Target, the TGS domain of threonine--tRNA ligase from Mycobacterium sp.: MSTAASPAPAAPIRVAAGTTAGAAVRDAGLPGRGAPDAIVVVREADGRLRDLSWTPDADVEVVPVP

Starting antibody Fv, numbered sequentially along each chain: VH: EVQLVESGGGLVQPGGSLRLSCAASGFTLSKYEMNWVRQAPGKGLEWVSWIFPESGATYYADSVKGRFTISRDNAKNSLSLQMNSLRDEDTAVYYCARIDDSKDKHGFDVWGQGTTVTVSS VL: DIQMTQSPSSVSASVGDRVTITCRASQGIYKQLAWYQQKPGKAPKFLIYAASSLESGVPSRFSGSGSGTDFTLTISSLQPEDFATYYCLQIYDPPFTFGGGTKVEIK

Every structure and every effect on binding described here was predicted by computation, not measured.

Against the starting design, which served as the first reference, the variant heavy-chain Pro53Gly + His106Asp + light-chain Tyr30Lys roughly tied on predicted affinity. The mutations removed a backbone restraint in CDR-H2, put an acid in CDR-H3 and put a base in CDR-L1. Neither antibody could be placed reliably on the target, so there were no contacts to compare, and the reference stayed.

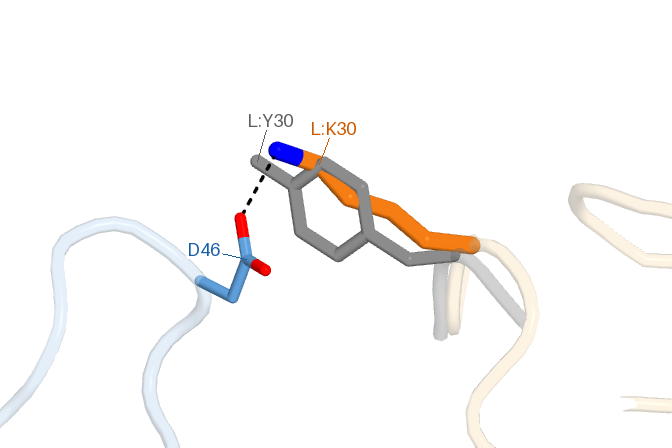
Light-chain Tyr30Lys near target Asp46, with the old binder laid onto the new pose; in close-ups the old side chain is gray, the new one orange and target residues blue. Only one of the repeated predictions is pictured each time, with dashes for its possible hydrogen bonds; the discussion ignores those that don't recur across predictions.

Heavy-chain His106Gly + light-chain Tyr30Gly was a computed regression from the reference and was dropped. Glycine removed a ring from each position and may have loosened both loops, but the binding mode was uncertain before and after, so no contact could account for the loss.

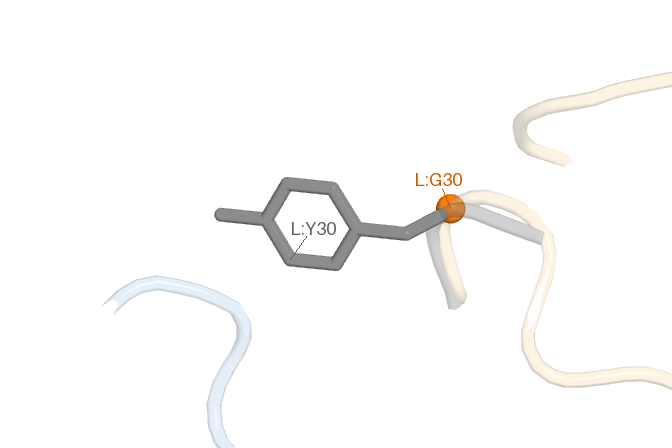
Light-chain Tyr30Gly, with the old binder laid onto the new pose and no target residue close enough to draw.

Predicted affinity for heavy-chain Glu54Ile went down. A flexible acid in CDR-H2 became a branched hydrophobic residue, again without a trustworthy model of the complex to explain the result. Glu54 was kept.

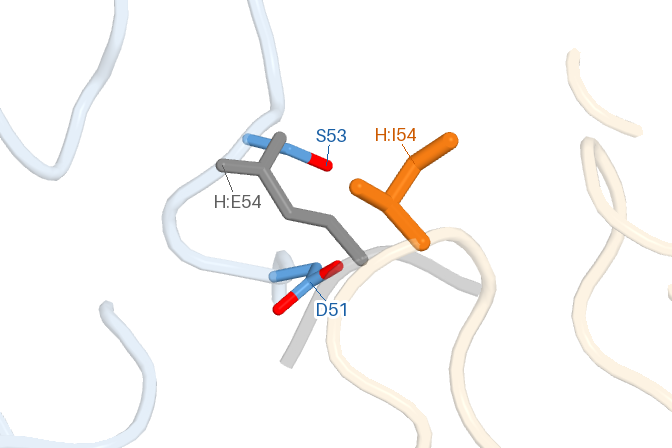
Heavy-chain Glu54Ile near target Asp51 and Ser53, with the old binder laid onto the new pose.

Heavy-chain Pro53Gly + Ser102Lys + His106Asp was expected to leave binding about unchanged. CDR-H3 gained both a positive and a negative charge, yet the antibody still found no well-defined position on the target. The starting design remained the reference.

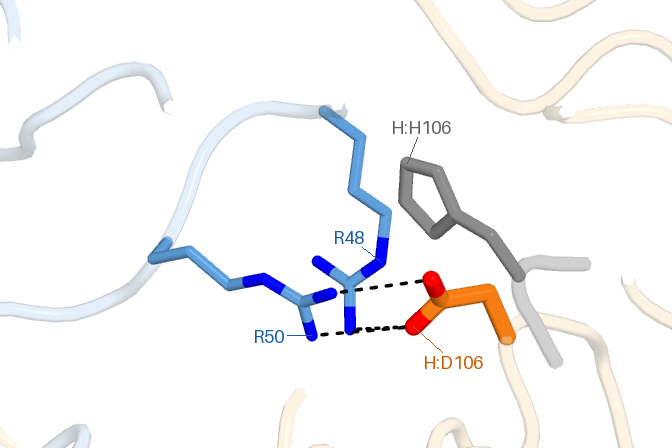
Heavy-chain His106Asp with target Arg48 and Arg50.

Light-chain Tyr30Lys alone was modelled as affinity-enhancing and became the reference. The complex now had a credible pose, in which Lys30 hydrogen-bonded to the backbone of target Ala45 and lay against target Asp46. A long side chain ending in a positive hydrogen-bond donor plausibly suited this acidic loop better than tyrosine did. The same mutation had brought no gain alongside heavy-chain Pro53Gly + His106Asp, so its value depended on the rest of the antibody.

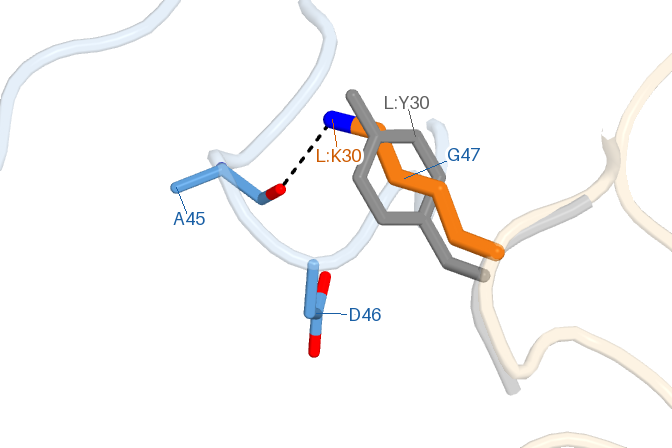
Light-chain Tyr30Lys with target Ala45, Asp46 and Gly47.

Against this reference, heavy-chain Phe52Trp came out about even on predicted affinity and was not adopted. Phenylalanine had rested on target Val41 and Asp51, and the larger indole also reached target Leu49 and Arg50. Elsewhere, heavy-chain Lys103 lost a salt bridge to target Asp57, and light-chain Lys30 lost its packing against target Asp46. These losses may have offset the broader aromatic contact.

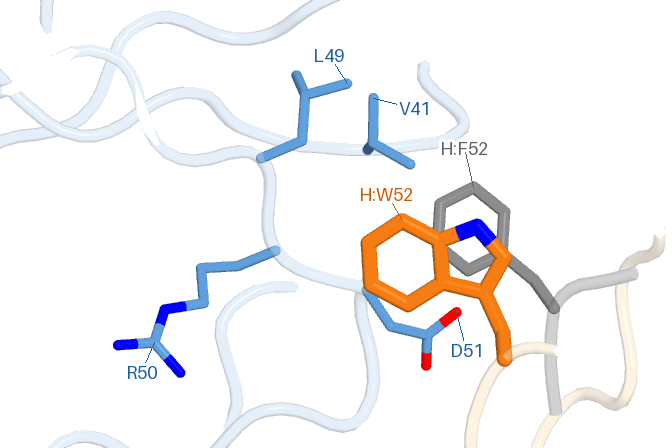
Heavy-chain Phe52Trp with target Val41, Leu49, Arg50 and Asp51.

Heavy-chain Phe52Trp + Ser102Lys was a predicted improvement on the reference, and both mutations were carried forward. Trp52 again extended its contact to target Leu49 and Arg50, and light-chain Lys30 again drew away from target Asp46. The backbone of Ser102 had hydrogen-bonded to target Arg48, whereas Lys102 made no lasting contact. Since tryptophan alone had tied, Ser102Lys made the difference in this background. The contacts did not show why, though a change in the shape or charge of CDR-H3 was a possible cause.

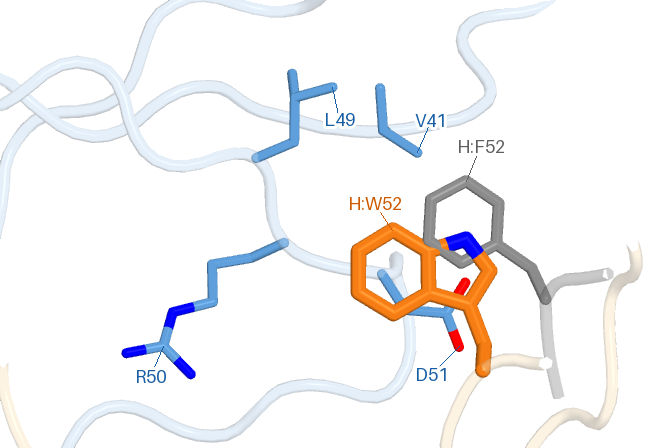
Heavy-chain Phe52Trp beside target Val41, Leu49, Arg50 and Asp51.

Computed affinity for heavy-chain Trp50Met + Ile99Glu fell, and the pair was discarded. Met50 gave up the tryptophan's faint contact with target Leu49, while Glu99 formed a salt bridge with target Arg48, which isoleucine had only grazed. However, heavy-chain Glu33 lost its own bridge to that arginine, so one acid had merely replaced another.

CDR-H2 also rearranged. Heavy-chain Pro53 settled against target Asp51 and the backbone of heavy-chain Glu54 bonded to target Arg33, but the Glu54 side chain came close to the like-charged Asp51, and heavy-chain Ser55 lost its hydrogen bond there. The repulsion and the broken bonds may have outweighed the gains.

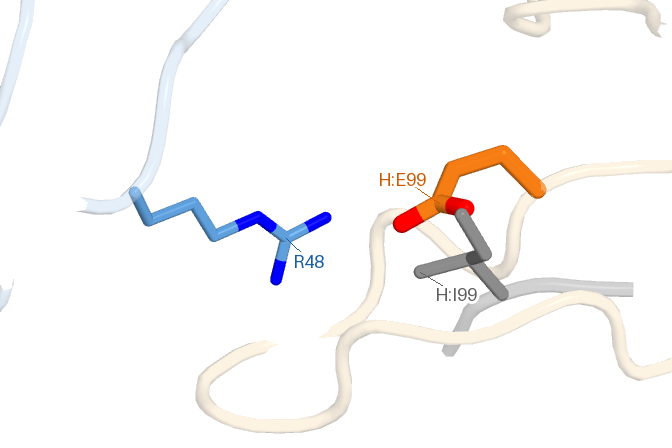
Heavy-chain Ile99Glu with target Arg48.

Light-chain Gln32Tyr + Tyr92Gln was expected to weaken binding greatly and was rejected. Gln32 had hydrogen-bonded to the backbone of target Asp46 and lain against target Gly47 and Arg48. Tyr92 had covered target Arg43 and Gly47 while bonding to Arg43 through its own backbone. After the swap no dependable pose remained, suggesting that the amide and the ring were not interchangeable around this turn of the target.

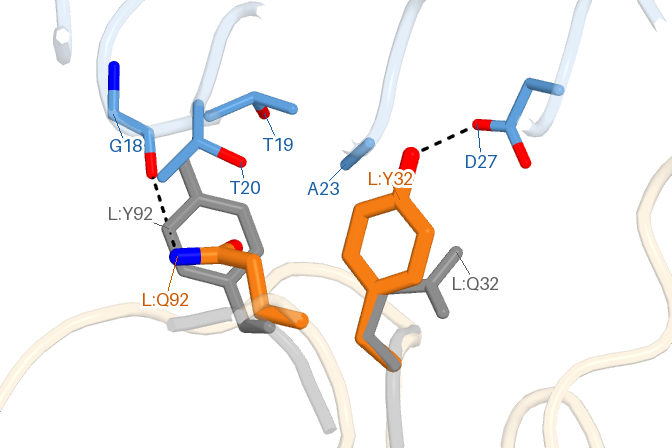
Light-chain Gln32Tyr + Tyr92Gln with target Gly18, Thr19, Thr20, Ala23 and Asp27, the old binder laid onto the new pose.

Heavy-chain Glu33Gln + Ser55Asn was modelled as strongly affinity-lowering, so the reference stood. Glu33 had formed a salt bridge with target Arg48, and Ser55 a hydrogen bond with target Asp51, but the variant could not be positioned with confidence. Both mutations looked conservative, yet one removed a charge facing the arginine without supplying another, and the other enlarged a compact hydrogen-bonding group. Either could have been responsible.

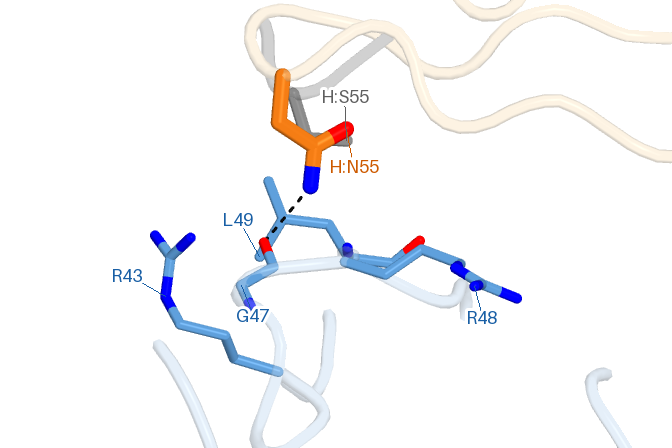
Heavy-chain Ser55Asn with target Arg43, Gly47, Arg48 and Leu49, the old binder laid onto the new pose.

The prediction flagged heavy-chain His106Tyr + light-chain Tyr92Asp as a possible large loss of affinity, and neither mutation was kept. His106 had leaned on target Arg48, and Tyr92 on target Arg43 and Gly47; afterwards the pose was unresolved. An aspartate might seem a natural partner for Arg43, but it lacked the broad face of tyrosine. That may have been costly, as may the bulkier ring at heavy-chain position 106.

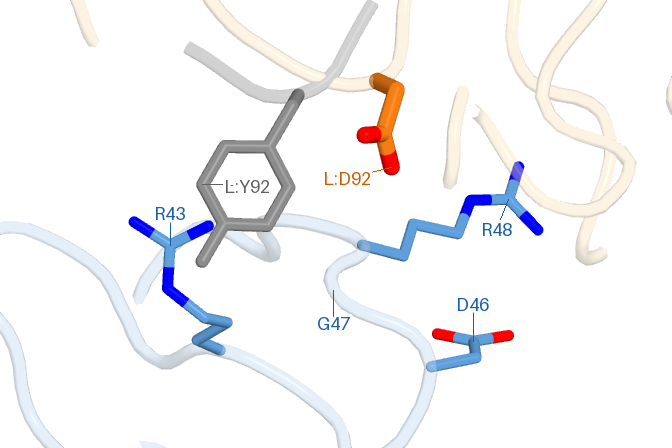
Light-chain Tyr92Asp with target Arg43, Asp46, Gly47 and Arg48.

Predicted affinity for heavy-chain Ser55Val + Lys103Ala dropped sharply, and the variant, which had no settled binding mode, was set aside. Valine could not reproduce the serine's hydrogen bond to target Asp51, while Lys103 had only brushed target Arg48 and Arg50. This made the missing hydroxyl a reasonable suspect, although its effect was not separated from that of the lost charge.

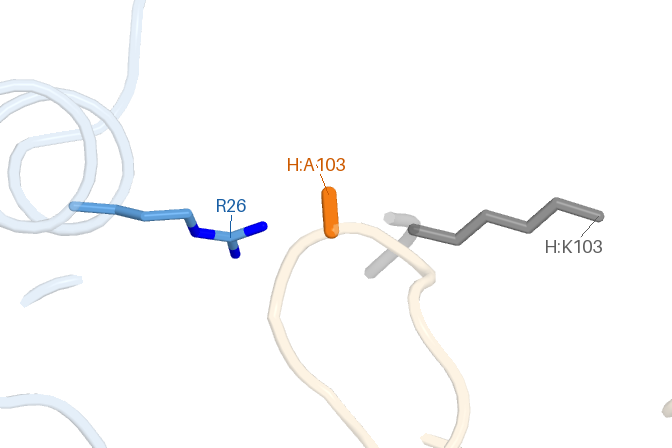
Heavy-chain Lys103Ala with target Arg26, the old binder laid onto the new pose.

Heavy-chain Pro53Gly + light-chain Ile91Leu + Phe96Leu roughly matched the reference on computed affinity and did not replace it. Pro53 had lightly touched target Asp51 and Ser53, and glycine kept only the touch on Asp51. Neither light-chain position held a steady contact before or after. Heavy-chain Ser55 and Lys105 gained backbone hydrogen bonds to target Asp51 and Arg48, respectively, and heavy-chain Tyr59 met target Met1, but these additions brought no clear benefit.

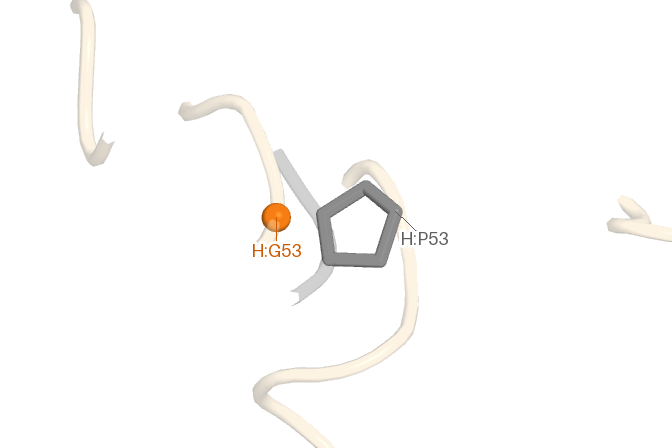
Heavy-chain Pro53Gly, with no target residue close enough to draw.

Light-chain Lys30Tyr + Tyr92Glu was a large predicted regression from the reference and was dropped. It removed the lysine that had bonded to the backbone of target Ala45 and the ring that had covered target Arg43 and Gly47, leaving no reliable pose. The result agreed with the earlier preference for lysine at position 30, although the share due to Glu92 was unknown.

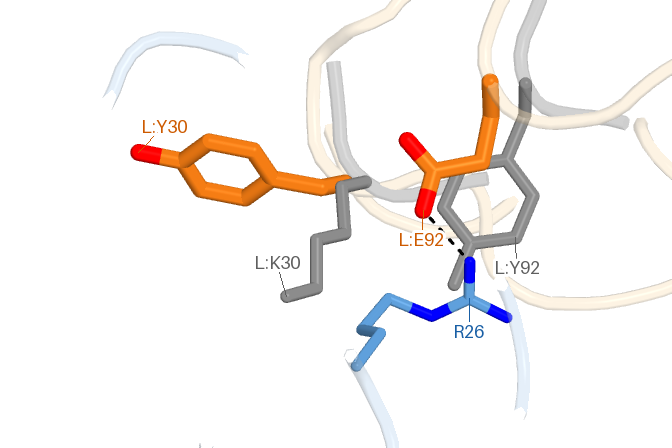
Light-chain Lys30Tyr + Tyr92Glu with target Arg26, the old binder laid onto the new pose.

Modelled affinity for heavy-chain Trp52Asn + light-chain Asp93Ile went down steeply, and the reference was retained. Trp52 had spanned target Val41, Leu49, Arg50 and Asp51, and Asp93 had formed a salt bridge with target Arg43. Asparagine was probably too small to cover that surface, and isoleucine could not pair with a charge. With both changes present, the antibody's placement became uncertain.

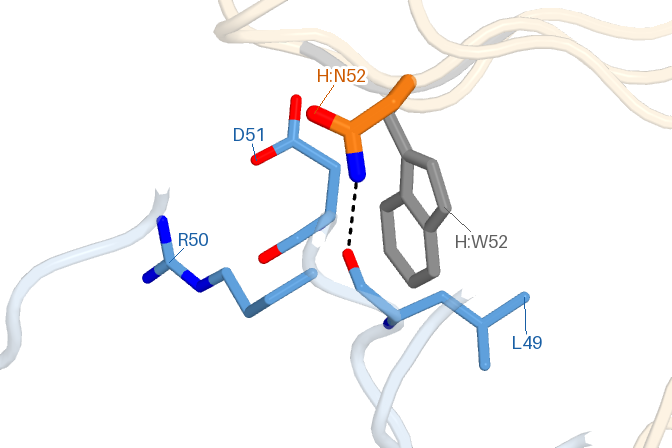
Heavy-chain Trp52Asn with target Leu49, Arg50 and Asp51, the old binder laid onto the new pose.

Light-chain Pro94Leu was expected to weaken binding severely and was not kept. Proline had made only a glancing contact with target Leu49, yet this mutation alone left the complex without a convincing pose. So faint a contact hardly explained the loss. More likely, the rigid proline shaped CDR-L3 and positioned its neighbours Tyr92 and Asp93, or leucine was too bulky for the space.

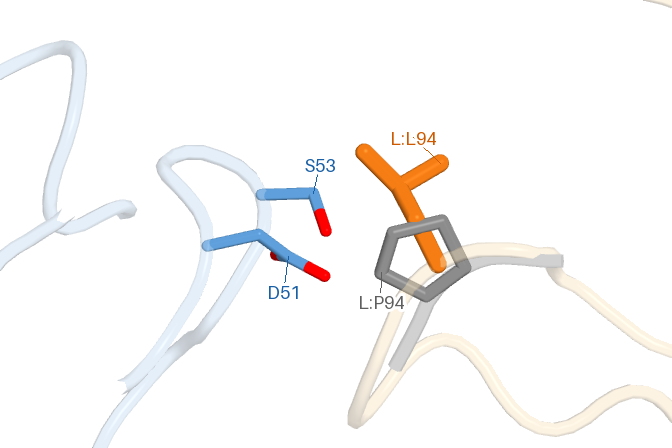
Light-chain Pro94Leu with target Asp51 and Ser53, the old binder laid onto the new pose.

Heavy-chain Glu33Met + Pro53Gly + His106Asp was computed to be affinity-enhancing and became the reference. Met33 gave up the salt bridge to target Arg48 and made no stable contact, but Asp106 formed a bridge where histidine had only packed. Gly53 still skimmed target Asp51, though no longer Ser53.

The pose shifted as well. Light-chain Lys30, Pro94 and Phe96 came to rest on target Asp46, Val65 and Leu49, respectively, while hydrogen bonds from heavy-chain Asp100 to target Arg48 and from light-chain Gln32 to target Asp46 were lost. Glu33 thus seemed dispensable when a suitably placed acid took over. No single mutation could be credited, and Pro53Gly + His106Asp had earlier appeared in variants that only tied.

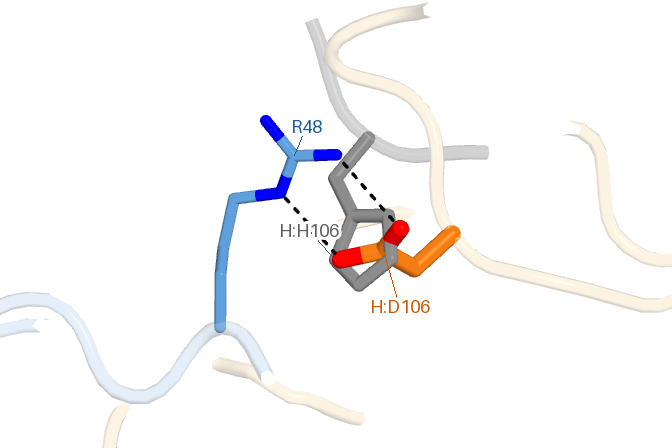
Heavy-chain His106Asp with target Arg48.

The prediction flagged light-chain Ile91Leu + Pro95Ala as a possible large gain in affinity, and both mutations were kept. Leu91 added a faint touch on target Gly47 to the one isoleucine had made on target Leu49, and position 95 had no persistent contact in either form.

The larger changes lay elsewhere. Heavy-chain Tyr59 hydrogen-bonded to the backbone of target Pro66, heavy-chain Asp106 added packing against target Arg48, and light-chain Gln32 recovered its bond to the backbone of target Asp46. Light-chain Asp93 lost its salt bridge to target Arg43, and light-chain Phe96 its packing against target Leu49. The benefit was probably indirect, through a reshaped CDR-L3, and could not be assigned to either mutation alone.

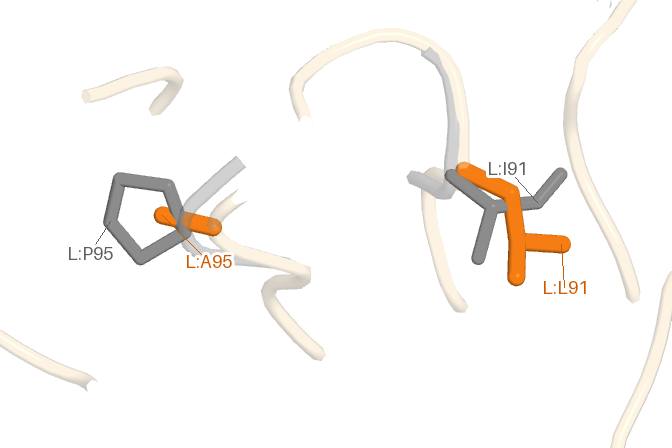
Light-chain Ile91Leu + Pro95Ala, with no target residue close enough to draw.

This variant was the best overall, with a confidently modelled interface and far better predicted binding than the start. It carried heavy-chain Glu33Met + Phe52Trp + Pro53Gly + Ser102Lys + His106Asp and light-chain Tyr30Lys + Ile91Leu + Pro95Ala.

Final design: VH: EVQLVESGGGLVQPGGSLRLSCAASGFTLSKYMMNWVRQAPGKGLEWVSWIWGESGATYYADSVKGRFTISRDNAKNSLSLQMNSLRDEDTAVYYCARIDDKKDKDGFDVWGQGTTVTVSS VL: DIQMTQSPSSVSASVGDRVTITCRASQGIKKQLAWYQQKPGKAPKFLIYAASSLESGVPSRFSGSGSGTDFTLTISSLQPEDFATYYCLQLYDPAFTFGGGTKVEIK

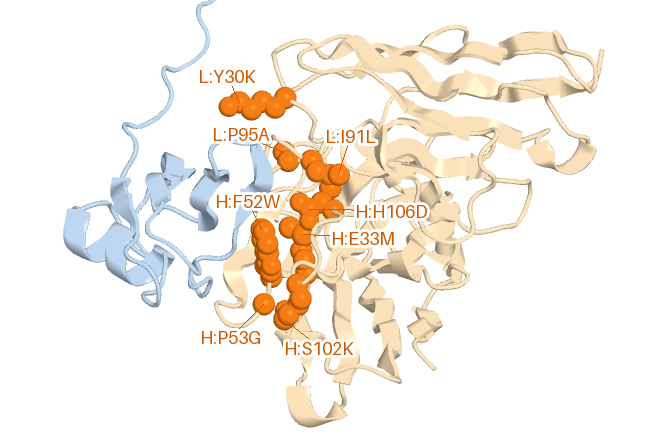
The whole final complex, with the target pale blue, the binder pale orange and the side chains that differ from the start as orange spheres.

Taken together, the predictions favored a binder that surrounded target Arg48 with acids and backbone hydrogen bonds. Heavy-chain Asp104 and Asp106 supplied the salt bridges, and heavy-chain Asp101 and Lys103 the backbone contacts. The neighbouring strands suited large aromatics, with heavy-chain Trp52 across target Val41 and Leu49 to Asp51, heavy-chain Trp50 on target Val40 and Val41, and heavy-chain Tyr59 on target Val40 and Pro66. A small hydroxyl at heavy-chain Ser55 served target Asp51, while the backbone there and at heavy-chain Gly56 held target Arg33.

On the light-chain side, the predictions favored the hydrogen-bond donors Lys30 and Gln32 for the backbone of target Ala45 and Asp46, the aromatic Tyr92 over target Arg43 and Gly47, and Pro94 against target Leu49 and Val65, supported by Leu91 and Ala95 together.

They disfavored leucine at light-chain position 94, and every variant that replaced light-chain Tyr92, heavy-chain Ser55 or heavy-chain Trp52 fared far worse, although each also carried a second mutation. They also cautioned against trusting a new salt bridge on its own, since acids newly paired with target Arg48 appeared in both a predicted loss and a predicted gain.